How Swaps at a Binder's Edge Strand, Loops and Helices Change Its Predicted Fit to an ArsD Family Protein

The target is an arsenic metallochaperone ArsD family protein from Carnobacterium divergens, and the binder is a minibinder of 75 residues.

Target sequence: MINIVYYIHEDDRVIEESINFLAFQTINNSDYQKNYTILKNEKFKTSIKYINLKNIDVINKNIKELIKKEKNCLPMVTINDNLFCKKRILTIKELSKLLDIGFNIQEQEDF

Starting binder sequence: SKLYLIGDYQPDEPEEDRLNFYFPLGEAAKYLTPEQKIRNRYFDELVEAAKTVPPEEKKALIRRISELLEKELAQ

The two are predicted to dock like this:
């Protein structure tokens, strides 16, 4: 089972508006993950941890130490509790390869 | 305008064998097109049928559901 955790600074609007973050949000969904298990016979978990000064003490000790040591290390991604990357989130290609899934992008016009 | 990501659980499959469904984000979930609603209904049927199908038979199931979907969309 693959466990993907994003650690994002609470006010990081640039990350939250990015295409890579939108891709993660589609799979950060309980119905998607249930269907994934039914169709692929595998499981994965996702979570997003929004980091601020008030909640830094409740996160994983190793991650807490990295944040305190390196102020600009966010965003960070762990896979199965191992640090995968700093200062960025996973790309669509990385997500696709990790989970053996596809992403099709559709743009709709506003009305 | 908004970008919408369509989930695909079988990226190794030829495009004609894939059954996509729409995960609209936020308020866009209220405004699915008629085609998107049809695709989501067939996807729900696929998921339900797949619960009782062995893993090795799931490709054939996806192909059969995709054929039915395309027939309805062509009406």

All the structures and all the binding outcomes described here were computed; none was measured.

The first step made two swaps in the starting design, which served as the first working design. G7I replaced a glycine on the binder's first strand that only grazed the target's Y32 and G102. D12N replaced a loop aspartate that sat near the target's D100, a residue of the same charge. Judged against the working design, the pair was predicted to confer diminished binding, so neither swap was kept. The new I7 did lie against the target's Y32 and F103, and N12 removed the like charges while touching D100 only lightly. Elsewhere, though, the binder's L3 lost its packing on the target's I105, and L5 lost L22. A likely reading is that the bulk added at position 7 cost the neighboring leucines some of their fit.

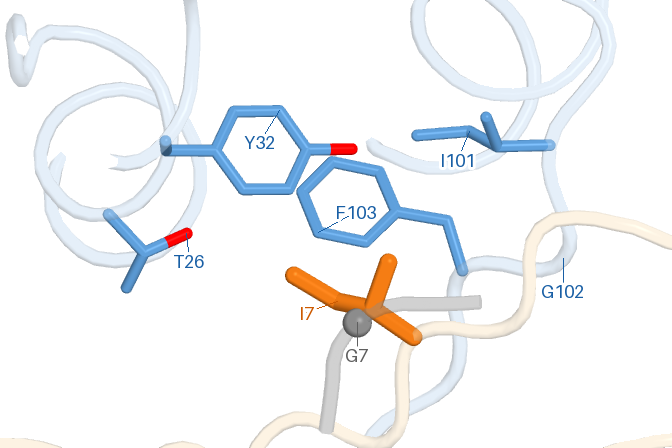
G7I on the binder, with the old side chain in gray, the new one in orange and the target's T26, Y32, I101, G102 and F103 in blue. These views use one predicted model apiece and draw its polar contacts as dashes; only those that persist from model to model count as bonds in the text.

The next step made three swaps. K2R and I6V lay on the first strand, where K2 paired backbone to backbone with the target's Q108, and I6 did the same with N104 while packing on N104 and Q106. S66K lay on the second helix, away from the target. Flag on the trio: a predicted affinity gain. All three were carried forward. R2 kept its backbone pairing and added a salt bridge to the target's D110, a natural match of opposite charges. V6 kept its backbone bond and its packing on Q106, and K66 still touched nothing. The salt bridge is the most plausible source of the gain, but the swaps were not tested apart.

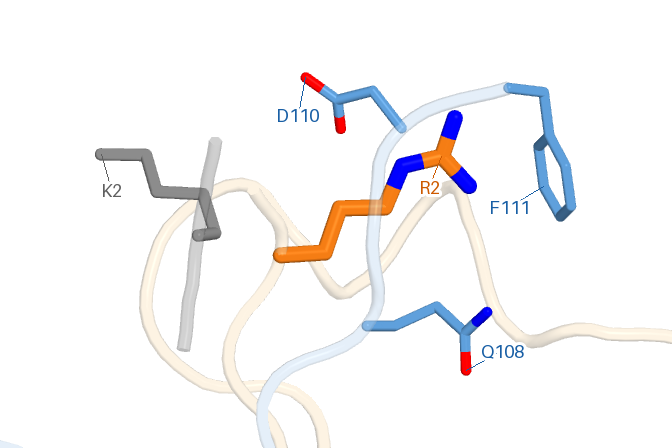
K2R on the binder, near the target's Q108, D110 and F111.

Three swaps followed on the two strands: Y4E, V6L and F21W. In the working design Y4 paired with the backbone of the target's Q106 and packed on Q108, V6 bonded to N104 and packed on Q106, and F21 packed on Y32. Once these swaps were made, the interaction was predicted to be severely undermined, and the working design stood. The model did not settle on a reliable placement for this variant, so there are no new contacts to compare. Putting a charged glutamate where an aromatic ring had packed may have contributed, though the other two swaps could also be to blame.

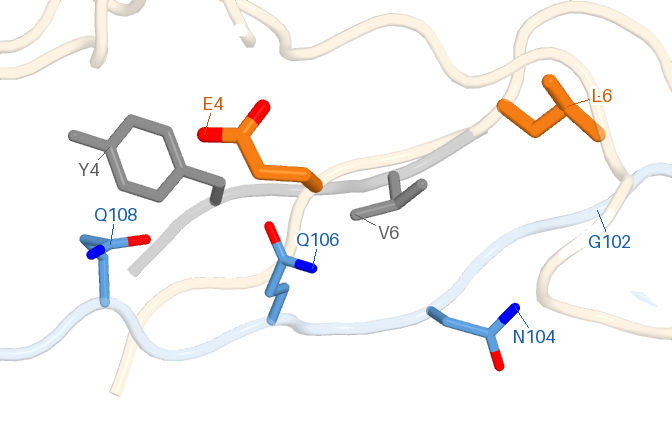
Y4E and V6L laid onto the earlier design's pose, with the target's G102, N104, Q106 and Q108.

A single swap came next: K71A, on the binder's second helix, at a lysine with no steady contact to the target. The K71A variant would presumably show weaker binding than the working design, according to the prediction, and it was set aside. A71 touched nothing either, and no other contact changed. The contacts therefore do not explain the result. It may reflect something within the binder itself, but that is only a guess.

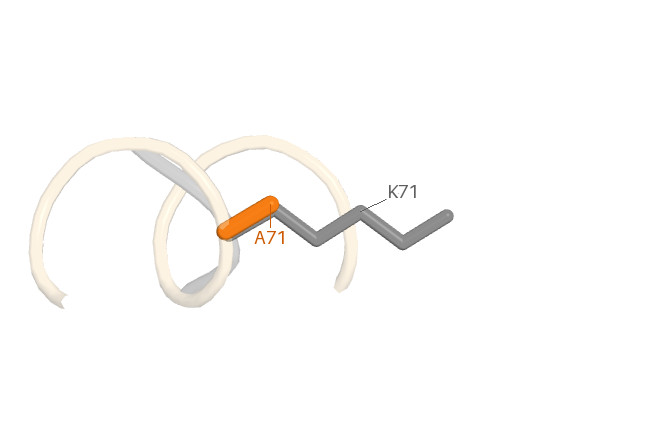
K71A on the binder's second helix, with no target residue close enough to be drawn.

The following step paired Y4R with Q10M. Y4 held its backbone pairing with the target's Q106 and packed on Q108, while Q10, in a loop, brushed against L39. Against the target, the double variant was predicted to perform far worse than the working design, and both swaps were dropped. R4 nonetheless kept the same backbone bond and still lay against Q108, and M10 gained packing on L39. The contacts thus give no clear cause. Arginine lacks tyrosine's aromatic ring, which may matter here, but the two swaps cannot be separated.

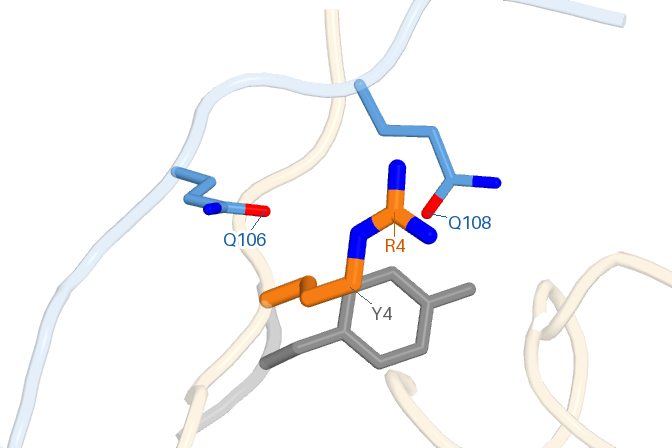
Y4R on the binder's first strand, beside the target's Q106 and Q108.

Next came L5H and Y22T, one on each of the binder's strands. L5 packed on the target's A23, T26 and F103, and Y22 made slight contact with Q106. Judged against the working design, this pair was predicted to confer greatly diminished binding, and it was not adopted. No dependable placement emerged for the variant. Histidine is more polar than leucine and so a poorer match for a largely greasy pocket, which makes L5H a reasonable suspect, but Y22T changed at the same time.

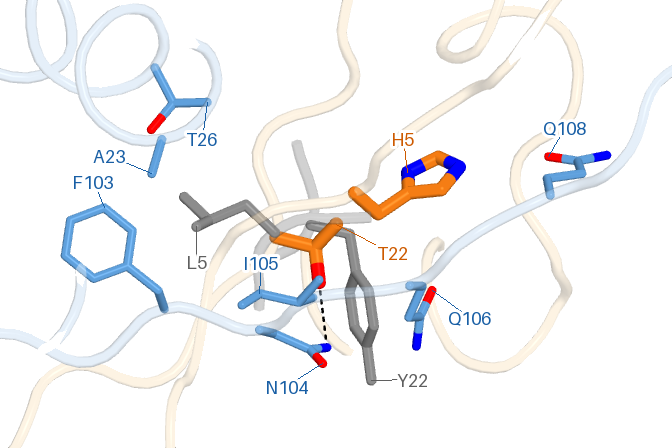
L5H and Y22T on the binder, with the target's A23, T26, F103, N104, I105, Q106 and Q108.

Three swaps then went in together: Q10I, Y22E and L25P. Q10 touched the target's L39 lightly, Y22 touched Q106 lightly, and L25, in a loop, packed on L22. Flag on the trio: a large predicted loss of affinity. The working design was left as it was. Again the variant had no trustworthy pose. Proline restricts the backbone and offers less greasy surface than leucine, so L25P may have disturbed the loop, yet neither of the other swaps can be cleared.

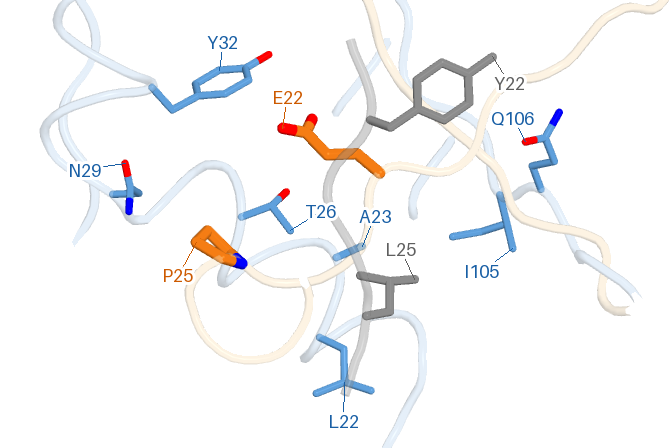
Y22E and L25P laid onto the earlier design's pose, with the target's L22, A23, T26, N29, Y32, I105 and Q106.

The next step joined D8K to L25V. D8 paired backbone to backbone with the target's G102, and L25 packed on L22. Once the two swaps were made, the interaction was predicted to be badly undermined, and neither was kept. K8 lay against G102 but no longer formed the backbone bond. V25, with its shorter side chain, packed on T26 instead of L22. Y4 gained a hydrogen bond to Q108 and packing on Q106, and Y31 came to rest on Q108. The lost backbone pairing at position 8 is one plausible cause, and these gains evidently did not make up for the damage.

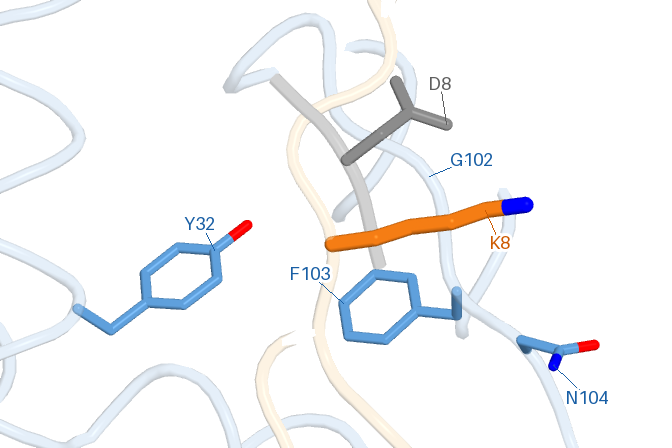
D8K on the binder, near the target's Y32, G102, F103 and N104.

Y31E came alone. Y31 sat in a loop and had no steady contact with the target. The Y31E variant would presumably show stronger binding than the working design, by the model's prediction, and it became the new working design. E31 did not touch the target either. Elsewhere, L3 regained packing on I105, and the binder's Q36 formed a hydrogen bond with Q106. Those gains may account for the improvement, though why a swap at position 31 would bring them about is not clear from the contacts.

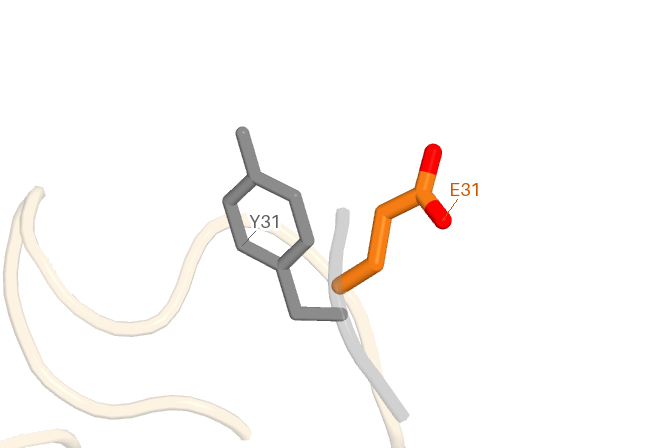
Y31E in a binder loop, with no target residue close enough to be drawn.

The step after that combined G7I with N20P. In the working design G7 grazed the target's G102, and N20, in a loop, had no steady contact. Against the target, the double variant was predicted to perform worse than the working design, and it was dropped. I7 again packed on Y32 and F103, and V47 gained packing on I38 and L39. Meanwhile Y9 lost its side-chain hydrogen bond to the backbone of Y32 and its packing on N35. The isoleucine may have crowded its neighbor Y9, although N20P could have played a part.

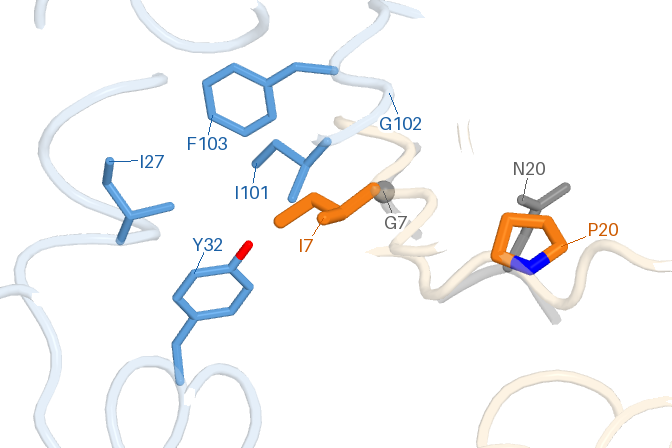
G7I and N20P on the binder, with the target's I27, Y32, I101, G102 and F103.

G7I then appeared with A28G, a loop swap at a residue that did not touch the target. Judged against the working design, this pair was predicted to confer much weaker binding, and it was rejected. I7 made the same contacts with Y32 and F103, and G28 made none. Y9 again lost its bond to Y32 and its packing on N35, and Q36 lost its bond to Q106. Glycine is more flexible than alanine, so A28G might have loosened the loop, but the losses cannot be assigned to either swap.

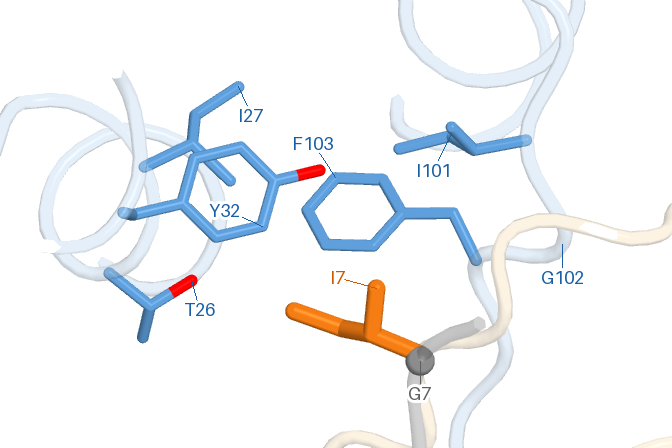
G7I from the pair with A28G, beside the target's T26, I27, Y32, I101, G102 and F103.

V6Y and K51R were tried together next. V6 bonded through its backbone to the target's N104 and packed on Q106, while K51, on the first helix, packed on I38. Flag on the pair: a large predicted loss of affinity. The working design did not change. Y6 kept the backbone bond and packed on both N104 and Q106, and R51 still packed on I38 but lay near K34, which carries the same charge. Tyrosine is much bulkier than valine and may fit poorly here even with the added contact; the repulsion near K34 is another possibility.

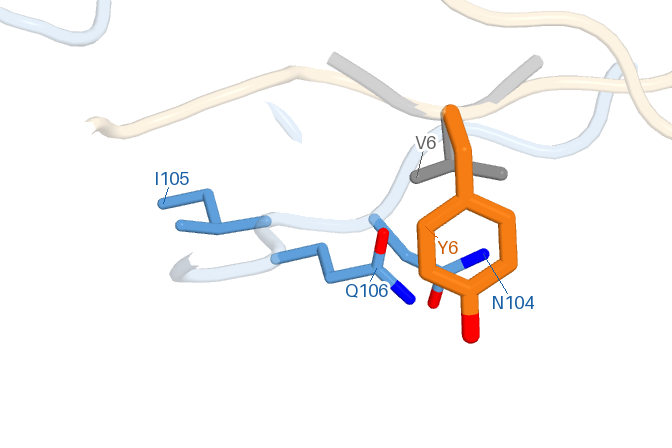
V6Y on the binder's first strand, with the target's N104, I105 and Q106.

G7I and A28G returned with a third swap, D44K, on the first helix, where D44 had no steady contact. Once all three were made, the interaction was predicted to be heavily undermined, and none was kept. I7 packed on Y32 and F103 as before, while G28 and K44 touched nothing. Y9 lost its bond to Y32, F21 lost its packing on the same residue, and Q36 lost its bond to Q106. The contacts gained at position 7 again came with losses nearby, though the shared blame remains unresolved.

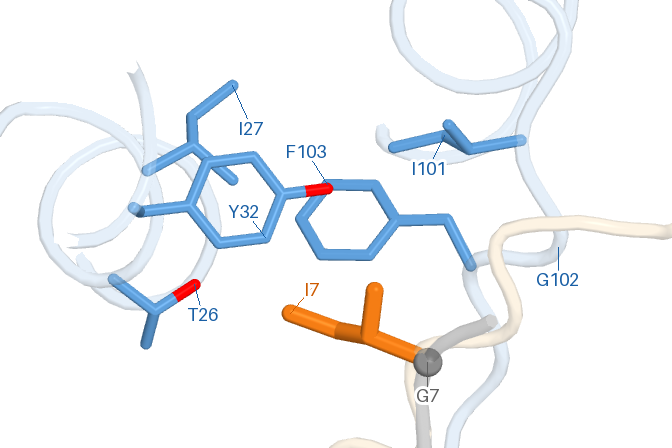
G7I from the triple swap, with the target's T26, I27, Y32, I101, G102 and F103.

The next step changed two neighbors, D8W and Y9L. D8 held its backbone pairing with the target's G102. Y9 bonded through its side chain to the backbone of Y32, bonded through its own backbone to K40, and packed on Y32, N35, Y36, L39 and K40. The double variant would presumably show stronger binding than the working design, by prediction, and both swaps were carried forward. W8 kept the backbone pairing and spread over G102, F103 and N104. L9 kept only the backbone bond to K40. The broad aromatic surface of tryptophan probably outweighed what was lost at position 9, but the pair was not split.

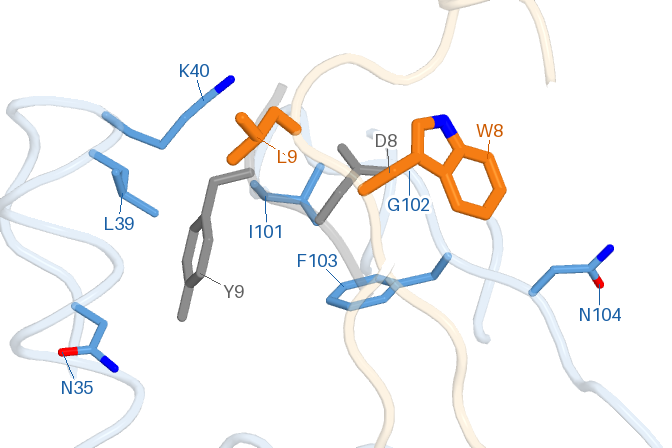
D8W and Y9L on the binder, with the target's N35, L39, K40, I101, G102, F103 and N104.

L5V and L9E followed. L5 packed on the target's A23 and F103, and L9 held its backbone bond to K40. Against the target, this double variant was predicted to perform far worse than the working design, and it was discarded. The binder shifted: V5, L3 and S1 now paired with N104, Q106 and Q108, partners that had belonged to V6, Y4 and R2. E9 made only slight contact with K40 and G102. Valine fills less space than leucine, which may have weakened the strand's hold, though L9E could equally have prompted the shift.

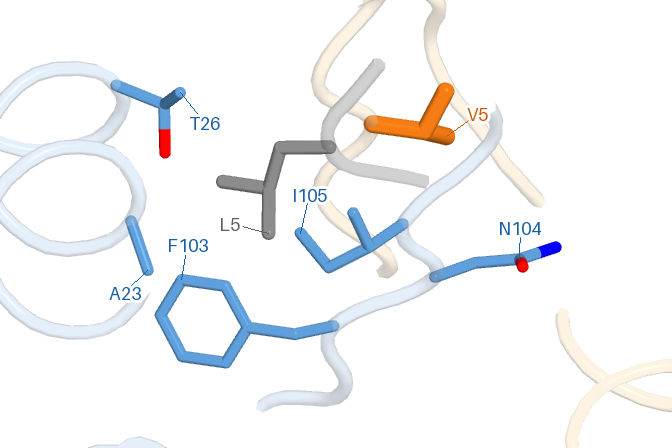
L5V on the binder's first strand, near the target's A23, T26, F103, N104 and I105.

R2I was made alone. R2 paired backbone to backbone with the target's Q108 and formed a salt bridge with D110. Judged against the working design, R2I was predicted to confer far weaker binding, and R2 stayed. I2 kept the backbone pairing and lay against D110, but it has no charge with which to answer the aspartate. Because nothing else was swapped, the loss of the salt bridge is the likeliest reason.

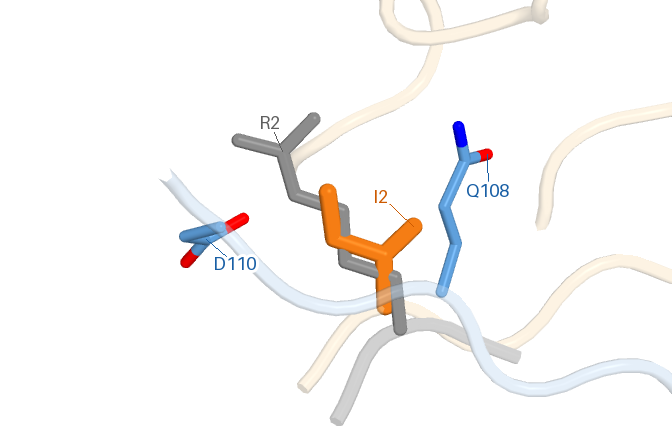
R2I on the binder, beside the target's Q108 and D110.

The last step joined R2L to Q36E. R2 had the contacts just described, and Q36, on the first helix, held a hydrogen bond to the target's Q106. Flag on the pair: a large predicted loss of affinity. Neither swap was adopted, and the variant had no reliable pose. Leucine, like isoleucine, cannot form a salt bridge with D110, which fits the previous result, but the effect of Q36E was not isolated.

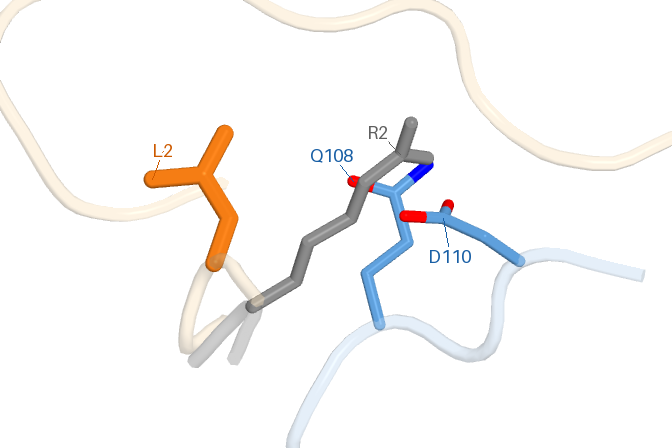
R2L on the binder, with the target's Q108 and D110.

The best design overall was therefore the one that entered the working line with D8W and Y9L. It also carries K2R, I6V, S66K and Y31E, and it was predicted to bind far better than the starting design.

Final binder sequence: SRLYLVGWLQPDEPEEDRLNFYFPLGEAAKELTPEQKIRNRYFDELVEAAKTVPPEEKKALIRRIKELLEKELAQ

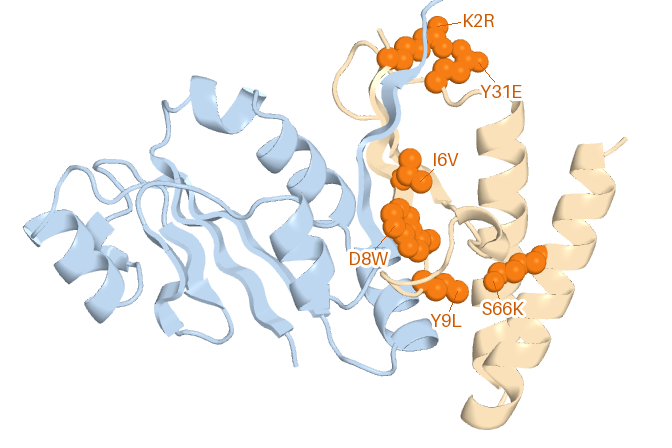
The whole final complex, with the target in pale blue, the binder in pale orange and the side chains that differ from the start shown as orange spheres.

What this target wants, as far as the predictions show, is a first strand that pairs with its own strand from G102 to Q108. Binder positions 2, 4, 6 and 8 carry that backbone pairing. Position 2 favors a positive charge facing D110, with arginine the best supported choice and uncharged isoleucine clearly disfavored. Position 8 appears to favor a broad aromatic side chain over G102, F103 and N104, although tryptophan was tested only alongside Y9L. Positions 4, 5 and 6 did best with tyrosine, leucine and valine; every replacement tried there once those three were in place scored worse, but always in company with other swaps. Leucine also looks like the safer choice at position 25, where it packs on L22, and on the first helix F43, L46 and V47 supply greasy contacts to L39. The predictions advise against isoleucine at position 7, which failed in all three of its settings beyond the first as well as in the first, never alone, despite gaining contacts each time. They also warn that residues far from the target can matter: K71A hurt and Y31E helped, and neither residue touched the target.